# Side-chain recognition in a minibinder against ribonuclease P protein component 4

The target was ribonuclease P protein component 4 from unclassified Candidatus Micrarchaeota.

Target sequence: MQKRRDSKITIVVRERVEILLSEAHKIAKSNLVRAKRYIKLARRLAEKYRVRFTRVQKMHFCKKCNTPFVPGHNVKIGFDLRAHQIIYECKNCRAVIKFPYKKRKLHKQ

Starting binder sequence: DEEKEEVKAILKLLLELLKNGQMSLSKFFAVLEEMIMDYLDDKELVEKVKELYEKVKNSDSKEEQIKVAEEAVKMFMEALEKQ

A model of the two together, with the target as the first chain:
Amino acid sequence: MQKRRDSKITIVVRERVEILLSEAHKIAKSNLVRAKRYIKLARRLAEKYRVRFTRVQKMHFCKKCNTPFVPGHNVKIGFDLRAHQIIYECKNCRAVIKFPYKKRKLHKQ
Amino acid sequence: DEEKEEVKAILKLLLELLKNGQMSLSKFFAVLEEMIMDYLDDKELVEKVKELYEKVKNSDSKEEQIKVAEEAVKMFMEALEKQ
Repeated sequence: MQKRRDSKITIVVRERVEILLSEAHKIAKSNLVRAKRYIKLARRLAEKYRVRFTRVQKMHFCKKCNTPFVPGHNVKIGFDLRAHQIIYECKNCRAVIKFPYKKRKLHKQ
Repeated sequence: DEEKEEVKAILKLLLELLKNGQMSLSKFFAVLEEMIMDYLDDKELVEKVKELYEKVKNSDSKEEQIKVAEEAVKMFMEALEKQ
């Protein structure tokens, strides 16, 4: 299947999503309600235009309650060496989210 | 490349947790060594990182421990970029 070039709209949407994620993190400690609203807007925008979040982007907010994760403040983060996973526990809604930290066998550098 | 960006993000997180007291120095190096083997399969780099840990594991200086941890992360990032 041929790769399609990103449209001008897709490029703008990706930029808008990054701005919203960044602004949410800037105010996460001082105005959680607005910070969560920015995350919610970023997710709605990405869904509308079918733009995927990267794994790195997904590590920055709670998928259950839209809390922007700030290590040391609103999320408990642990490393499970046996499972090769990073374990996030959202302090706002208590959701547990796991991210792998091992090499993907299906993808080459 | 997405995988390299993921590794860099995880390394940044490790340093942040160490700096704010939420991760022990021993755990930091254990995760780092595991990641080096998992992503690079580089035993030589793991031995160098182990030497760095041994150098500072009993240090009274948090600043020195963080500096050496940052050096270890830099070594991993440099090796990652060479792949």

All structures and outcomes below were computed rather than measured, with each design judged at its predicted interface.

## 1. Glu2Lys + Leu13Ile + Glu34Lys

With Glu2Lys + Leu13Ile + Glu34Lys in the binder, predicted binding got worse. Lys2 lost the salt bridge to target Arg104, Lys34 lost the hydrogen bonds to target His84 and Tyr101, and Ile13 no longer reached target Phe79. Replacing acids with lysines probably suited this basic surface poorly, although no substitution was tested alone. The starting design was retained.

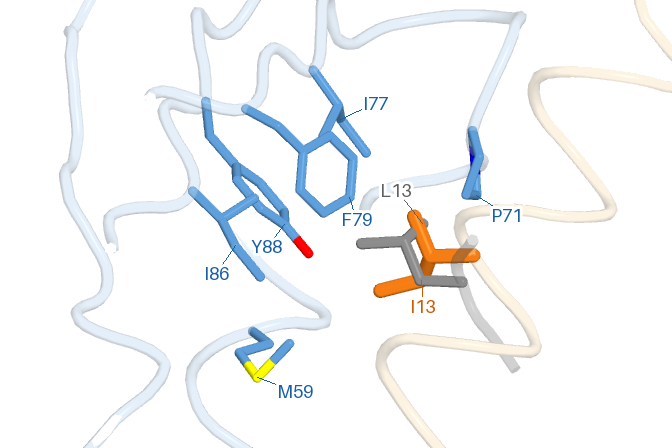
Leu13Ile is shown with the old side chain gray, the new one orange and target residues, including Pro71, Ile77 and Phe79, blue. These views use one predicted model apiece and draw its polar contacts as dashes; some don't hold up in repeat predictions, and the text doesn't count them.

## 2. Glu3Lys + Glu34Asp + Ile66Val

The Glu3Lys + Glu34Asp + Ile66Val change seemed to do little to predicted binding and was not kept. Lys3 gave up contact with target Lys103 and Arg104, while binder position 66 remained outside the interface. Asp34 preserved the hydrogen bonds to target His84 and Tyr101, suggesting that a shorter acid could serve there.

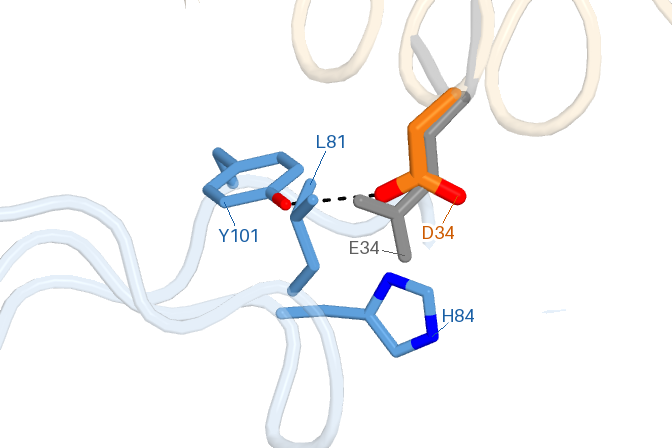
Glu34Asp is shown with target Leu81, His84 and Tyr101.

## 3. Glu3Gln + Met23Phe + Lys27Tyr

In terms of predicted binding, Glu3Gln + Met23Phe + Lys27Tyr was a large step backward from the starting design. Phe23 lay against target Gly78 as well as Phe79, but Gln3 only grazed target Arg104. Tyr27 kept the hydrogen bond to the target's Phe79 backbone while losing the packing against Phe79 and Leu81, which lysine's flexible stem may have fitted better than a ring.

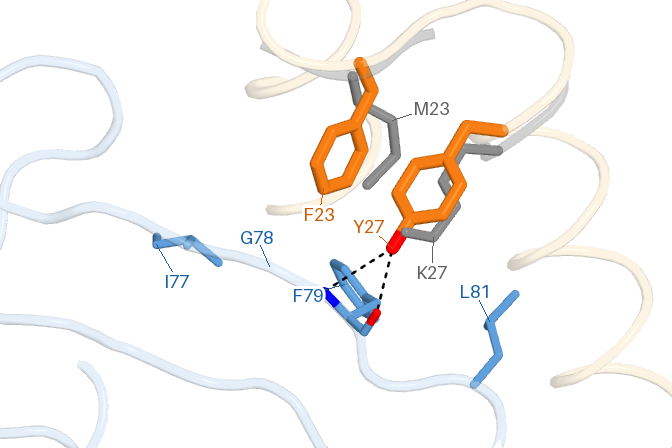
Lys27Tyr and Met23Phe are shown with target Ile77, Gly78, Phe79 and Leu81.

## 4. Asp1Gln + Ala30Phe + Met35Lys

When it came to Asp1Gln + Ala30Phe + Met35Lys, modelled binding got much worse. Gln1 stayed free of the target, Phe30 settled against target Leu81, and Lys35 added a hydrogen bond to the target's Tyr101 backbone. However, binder Val31 parted from Leu81, and binder Glu34 lost its hydrogen bond to Tyr101. The new contacts may have displaced more useful ones.

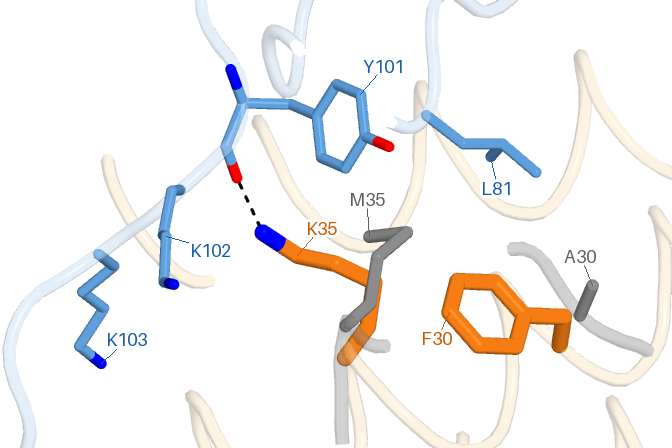
Met35Lys and Ala30Phe are shown with target Leu81, Tyr101, Lys102 and Lys103.

## 5. Lys4Gln + Leu14Pro + Ala30Ser

The Lys4Gln + Leu14Pro + Ala30Ser change appeared to hurt predicted binding severely. Binder positions 4 and 30 had little or no target contact before or after. Pro14 still touched target Phe79, but binder Ile10 lost that ring and binder Leu13 lost target Pro71. Proline cannot donate a backbone hydrogen bond and plausibly distorted the first helix.

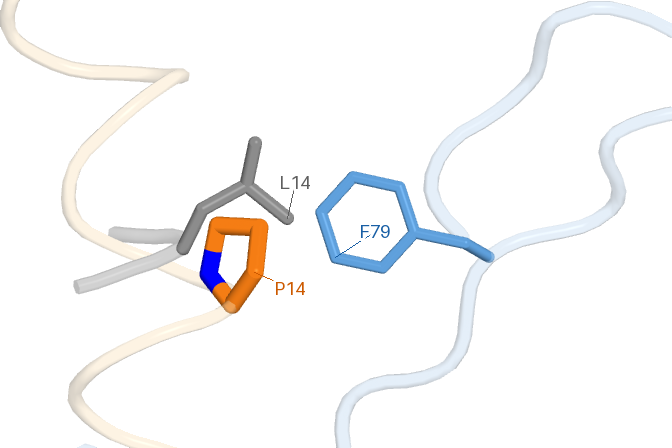
Leu14Pro is shown with target Phe79.

## 6. Leu14Tyr + Gln22Glu

In computed binding, Leu14Tyr + Gln22Glu fell far behind the starting design. Glu22 maintained the hydrogen bond to the target's Gly72 backbone. Tyr14 reached target Ile86 in addition to Phe79, but binder Ile10 and Leu13 lost Phe79, and Leu13 also lost target Ile77. The larger side chain may have crowded its neighbors off this hydrophobic patch.

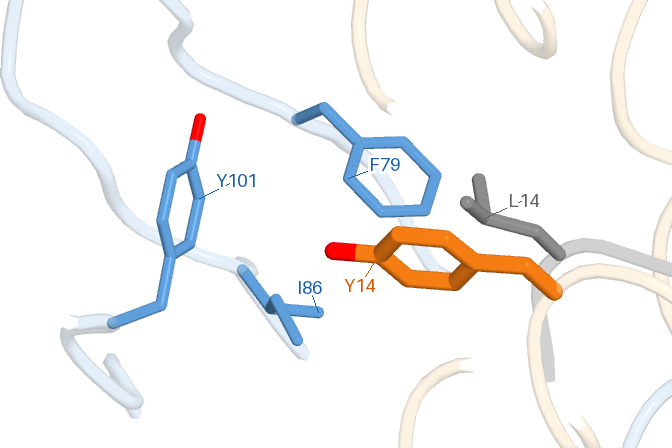
Leu14Tyr is shown with target Phe79, Ile86 and Tyr101.

## 7. Glu3Gln + Glu6Gly + Leu14Phe

With Glu3Gln + Glu6Gly + Leu14Phe, predicted binding became much weaker. Gly6 could not form glutamate's salt bridges to target Arg55 and Arg104, and Gln3 lost the hydrogen bond to the Arg104 backbone. Phe14 reached target Ile86 as tyrosine had, with the same losses at binder Ile10 and Leu13. Missing charge pairs and aromatic crowding could each have contributed.

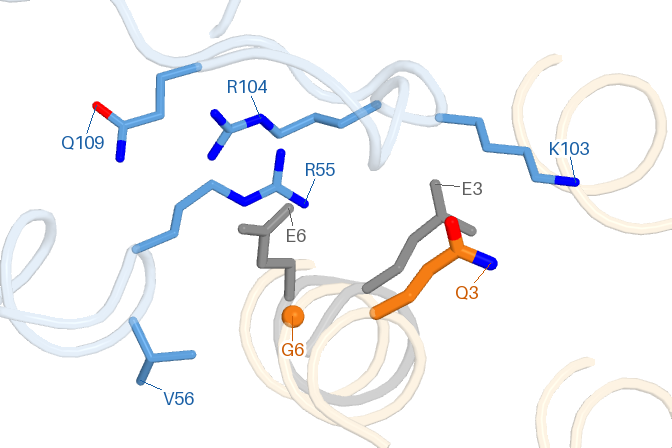
Glu3Gln and Glu6Gly are shown with target Arg55, Val56, Lys103 and Arg104.

## 8. Leu13Gln + Gln22Phe

The Leu13Gln + Gln22Phe change seemed to do considerable harm to modelled binding. Gln13 left target Pro71, Ile77 and Phe79, instead touching Met59 and hydrogen bonding to His60 and Tyr88. Phe22 exchanged a backbone hydrogen bond for packing against target Pro71 and Gly72, while binder Ile10 lost target Phe79 and Ile86. The new polar bonds apparently did not repay the lost hydrophobic burial.

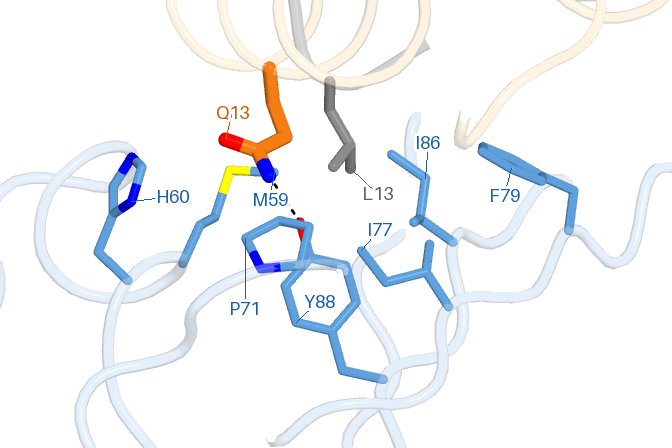
Leu13Gln is shown with target Met59, His60, Pro71, Ile77, Phe79 and Tyr88.

## 9. Asp1Asn + Leu14Ile + Tyr39Ile

For predicted binding, Asp1Asn + Leu14Ile + Tyr39Ile was a major setback relative to the starting design. Asn1 made no lasting contact, and Ile14 kept target Phe79, although binder Ile10 and Leu13 lost it. Tyr39 had rested along target Tyr101, Lys102 and Lys103 and hydrogen bonded to that loop's backbone. Ile39, shorter and nonpolar, did neither, which probably added to the cost.

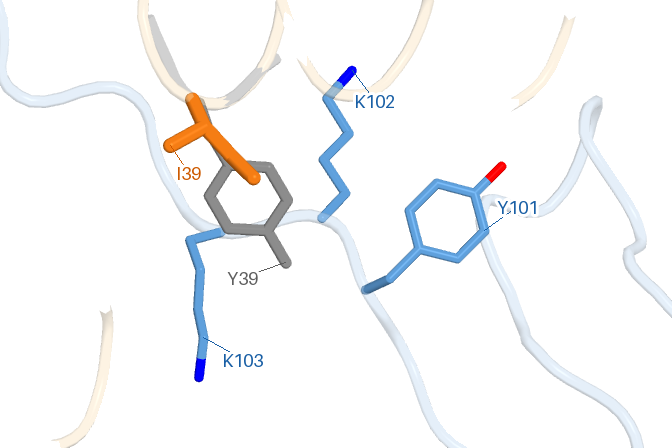
Tyr39Ile is shown with target Tyr101, Lys102 and Lys103.

## 10. Ile10Trp + Tyr39Trp

When it came to Ile10Trp + Tyr39Trp, computed binding got worse, leaving the starting design as the best so far. Trp10 gained target Met59 and Pro100 but gave up Phe79. Trp39 stayed against target Lys102 and Lys103 without tyrosine's hydrogen bonds or its contact with Tyr101. Greater bulk did not appear to improve the fit.

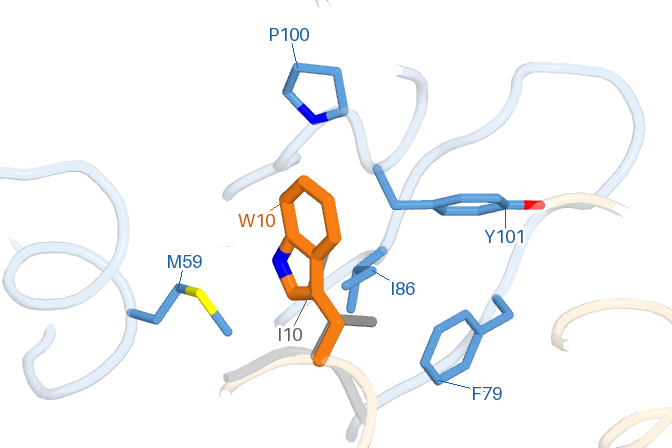
Ile10Trp is shown with target Met59, Phe79, Ile86, Pro100 and Tyr101.

## 11. Leu14Met + Tyr39His

The Leu14Met + Tyr39His change seemed to help predicted binding, and both substitutions were carried forward. Met14 kept leucine's contact with target Phe79, where its flexible, unbranched chain may have fitted more easily than the earlier replacements. His39 retained only the packing against target Lys103, which binder Asp38 now also touched. With contacts mostly lost, the structure did not readily explain the gain.

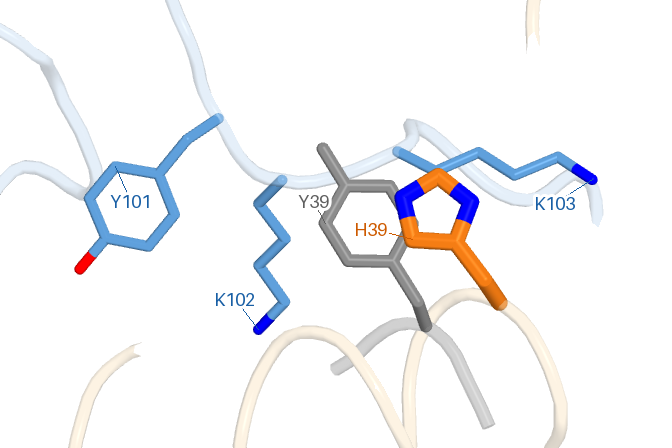
Tyr39His is shown with target Tyr101, Lys102 and Lys103.

## 12. Glu6Lys + Ala9Thr + Ile10Met

In terms of modelled binding, Glu6Lys + Ala9Thr + Ile10Met was a large step backward from design 11, the best design so far. Thr9 still met target Val56, while Met10 lost target Phe79. Lys6 placed a positive charge beside target Arg55, turning a salt bridge into a likely repulsion. As in design 7, removal of this acid accompanied a steep decline.

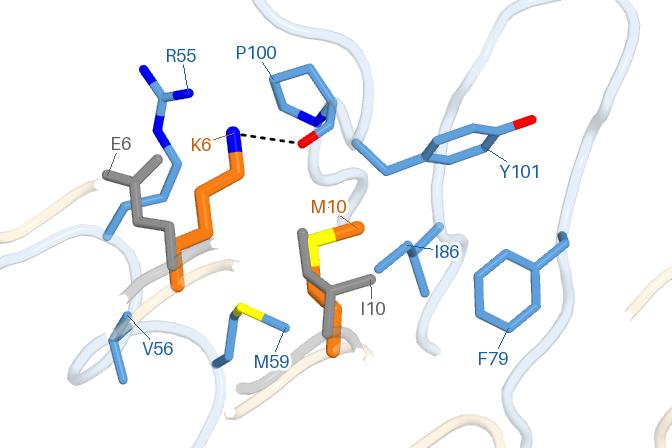
Ile10Met and Glu6Lys are shown with target Arg55, Val56, Phe79, Ile86 and Tyr101.

## 13. Glu5Phe + Ala9Leu

With Glu5Phe + Ala9Leu, predicted binding became much worse than in design 11. Phe5 pressed against target Val56, which glutamate had only brushed, and Leu9 extended beyond Val56 to target Met59 and His60. These added contacts did not account for the decline, though the binder's helix may have had little room for bulk here.

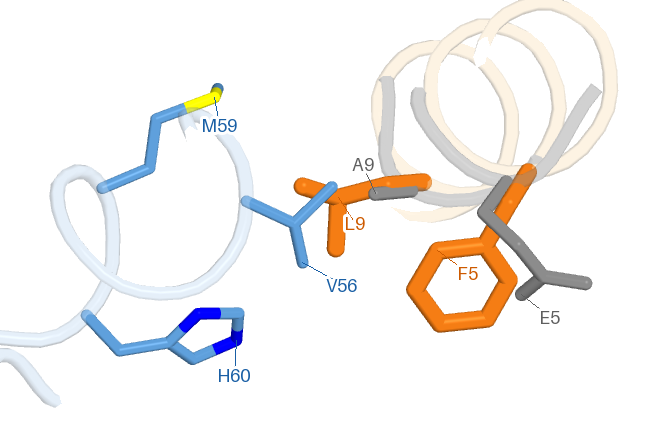
Ala9Leu and Glu5Phe are shown with target Val56, Met59 and His60.

## 14. Asn20Ile + Glu34Asp + Asp38Leu

The Asn20Ile + Glu34Asp + Asp38Leu change appeared to help computed binding, and this became the best design so far. Ile20 met target Pro71, where asparagine had made no stable contact. Asp34 kept the hydrogen bonds to target His84 and Tyr101 and added packing against Leu81 and Tyr101. Leu38 stayed beside target Lys102 but traded Lys103 for the His84 and Tyr101 rings. Binder Glu2 and Glu6 also gained salt bridges to target Arg104.

Wider hydrophobic coverage was a plausible cause, but the credit could not be divided among the substitutions.

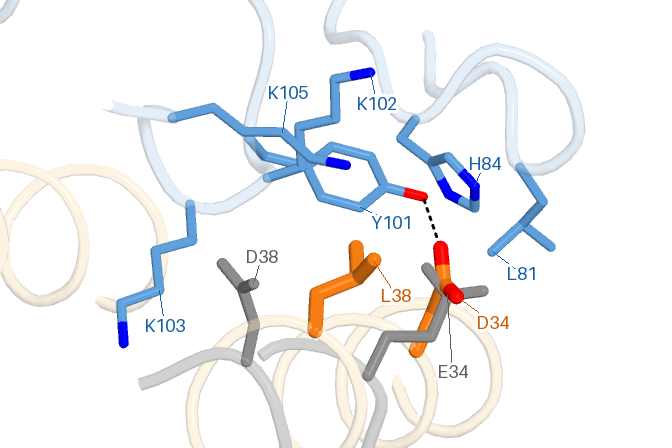
Asp38Leu and Glu34Asp are shown with target Leu81, His84, Tyr101, Lys102 and Lys103.

## 15. Glu2Asp + Ile10Lys

In predicted binding, Glu2Asp + Ile10Lys was neither a gain nor a loss relative to design 14, which was retained. Asp2 lost the salt bridge to target Arg104, and binder Glu6 lost its bridge to target Arg55. Lys10 preserved packing against target Ile86 and Tyr101, reached Met59 and hydrogen bonded to the Pro100 backbone. Its nonpolar stem and polar tip may have offset those losses.

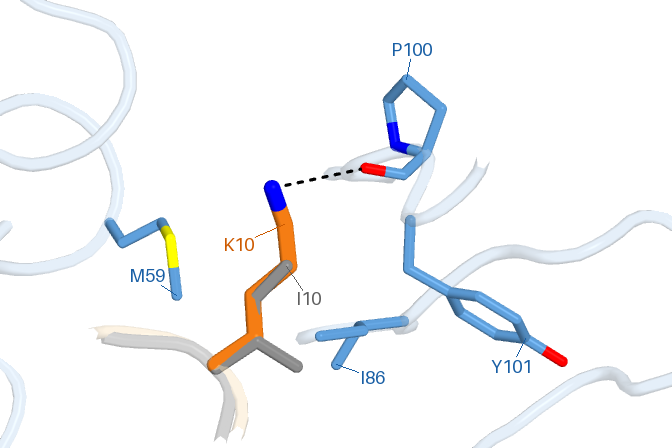
Ile10Lys is shown with target Met59, Ile86, Pro100 and Tyr101.

## 16. Glu3Asp + Ala30Val

When it came to Glu3Asp + Ala30Val, modelled binding stayed about where it was, and neither substitution was kept. Asp3 exchanged contact with target Lys103 for a salt bridge, packing and a backbone hydrogen bond with Arg104. Val30 sat more fully against target Leu81 than alanine had. The contacts left it unclear why no benefit followed.

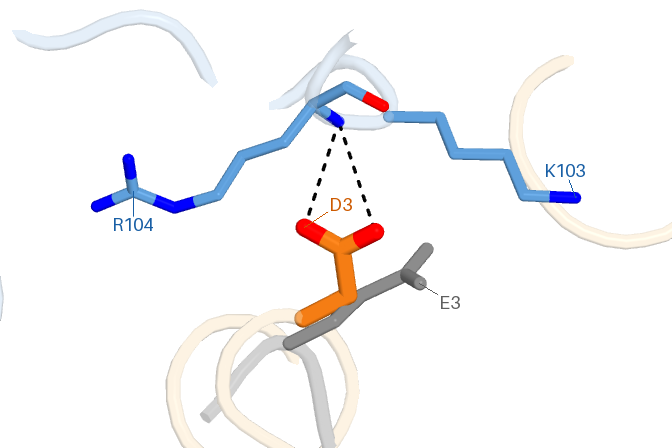
Glu3Asp is shown with target Lys103 and Arg104.

## 17. Ala9Asp + Leu17Asp

The Ala9Asp + Leu17Asp change seemed to hurt predicted binding greatly relative to design 14. The binder could not be placed reliably on the target, so its new contacts were unknown. Ala9 had faced target Val56, and Leu17 had covered target Ile77 and Phe79. Burying carboxylates against these nonpolar residues would probably have stripped them of water without supplying a partner.

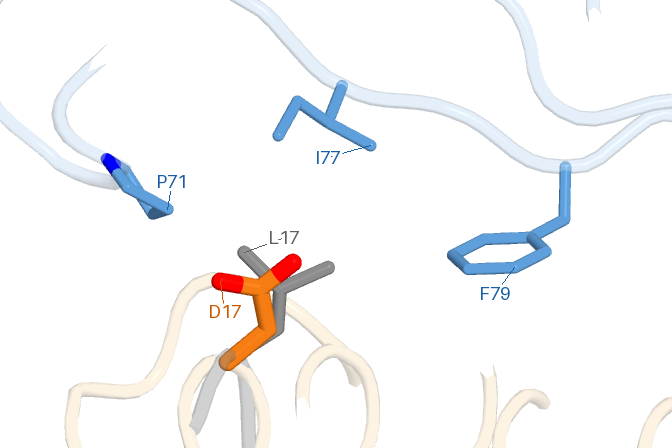
Leu17Asp, laid onto the earlier design's pose, is shown with target Pro71, Ile77 and Phe79.

## The final design and the target's preferences

Design 14 was the best overall and was predicted to bind far better than the start, with a confidently modelled interface. It carried Leu14Met + Asn20Ile + Glu34Asp + Asp38Leu + Tyr39His.

Final binder sequence: DEEKEEVKAILKLMLELLKIGQMSLSKFFAVLEDMIMLHLDDKELVEKVKELYEKVKNSDSKEEQIKVAEEAVKMFMEALEKQ

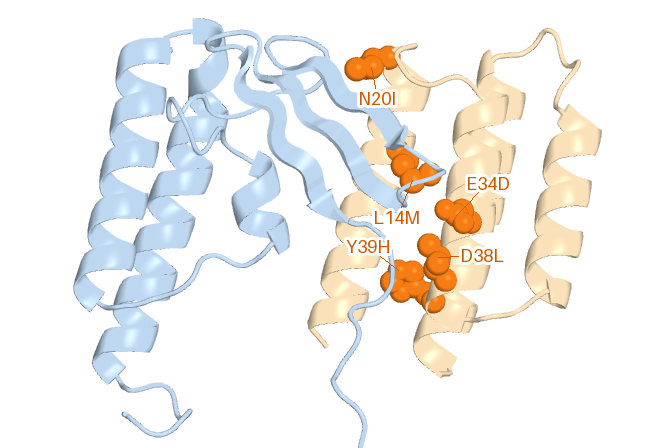
The final complex is shown with the target pale blue, the binder pale orange and the side chains that differ from the start as orange spheres.

Because substitutions came in groups, preferences at single positions remained inferences. The predictions favored an aliphatic face on the binder's first helix, with Ile10, Leu13, Met14, Leu17 and Ile20 covering target Pro71, Ile77, Phe79 and Ile86. Position 10 also appeared to tolerate lysine. They favored a small Ala9 against target Val56 and an acidic Glu6 beside target Arg55 and Arg104, while binder positions 2 and 3 were more permissive.

On the second helix, the predictions favored Lys27 and Val31 against target Phe79 and Leu81, and Met35 against target Tyr101. Target His84 and Tyr101 were best served by an acid at binder position 34 and leucine at 38. A hydrogen-bonding ring suited binder position 39, whose histidine reached the target's Tyr101 backbone in the final model.

The predictions disfavored binders with lysine at 6 or 34, proline or an aromatic ring at 14, bulk at 5 and 9, or polar replacements at 9, 13 and 17. Added contact alone was a poor guide, particularly when it came at the expense of a neighbor's packing.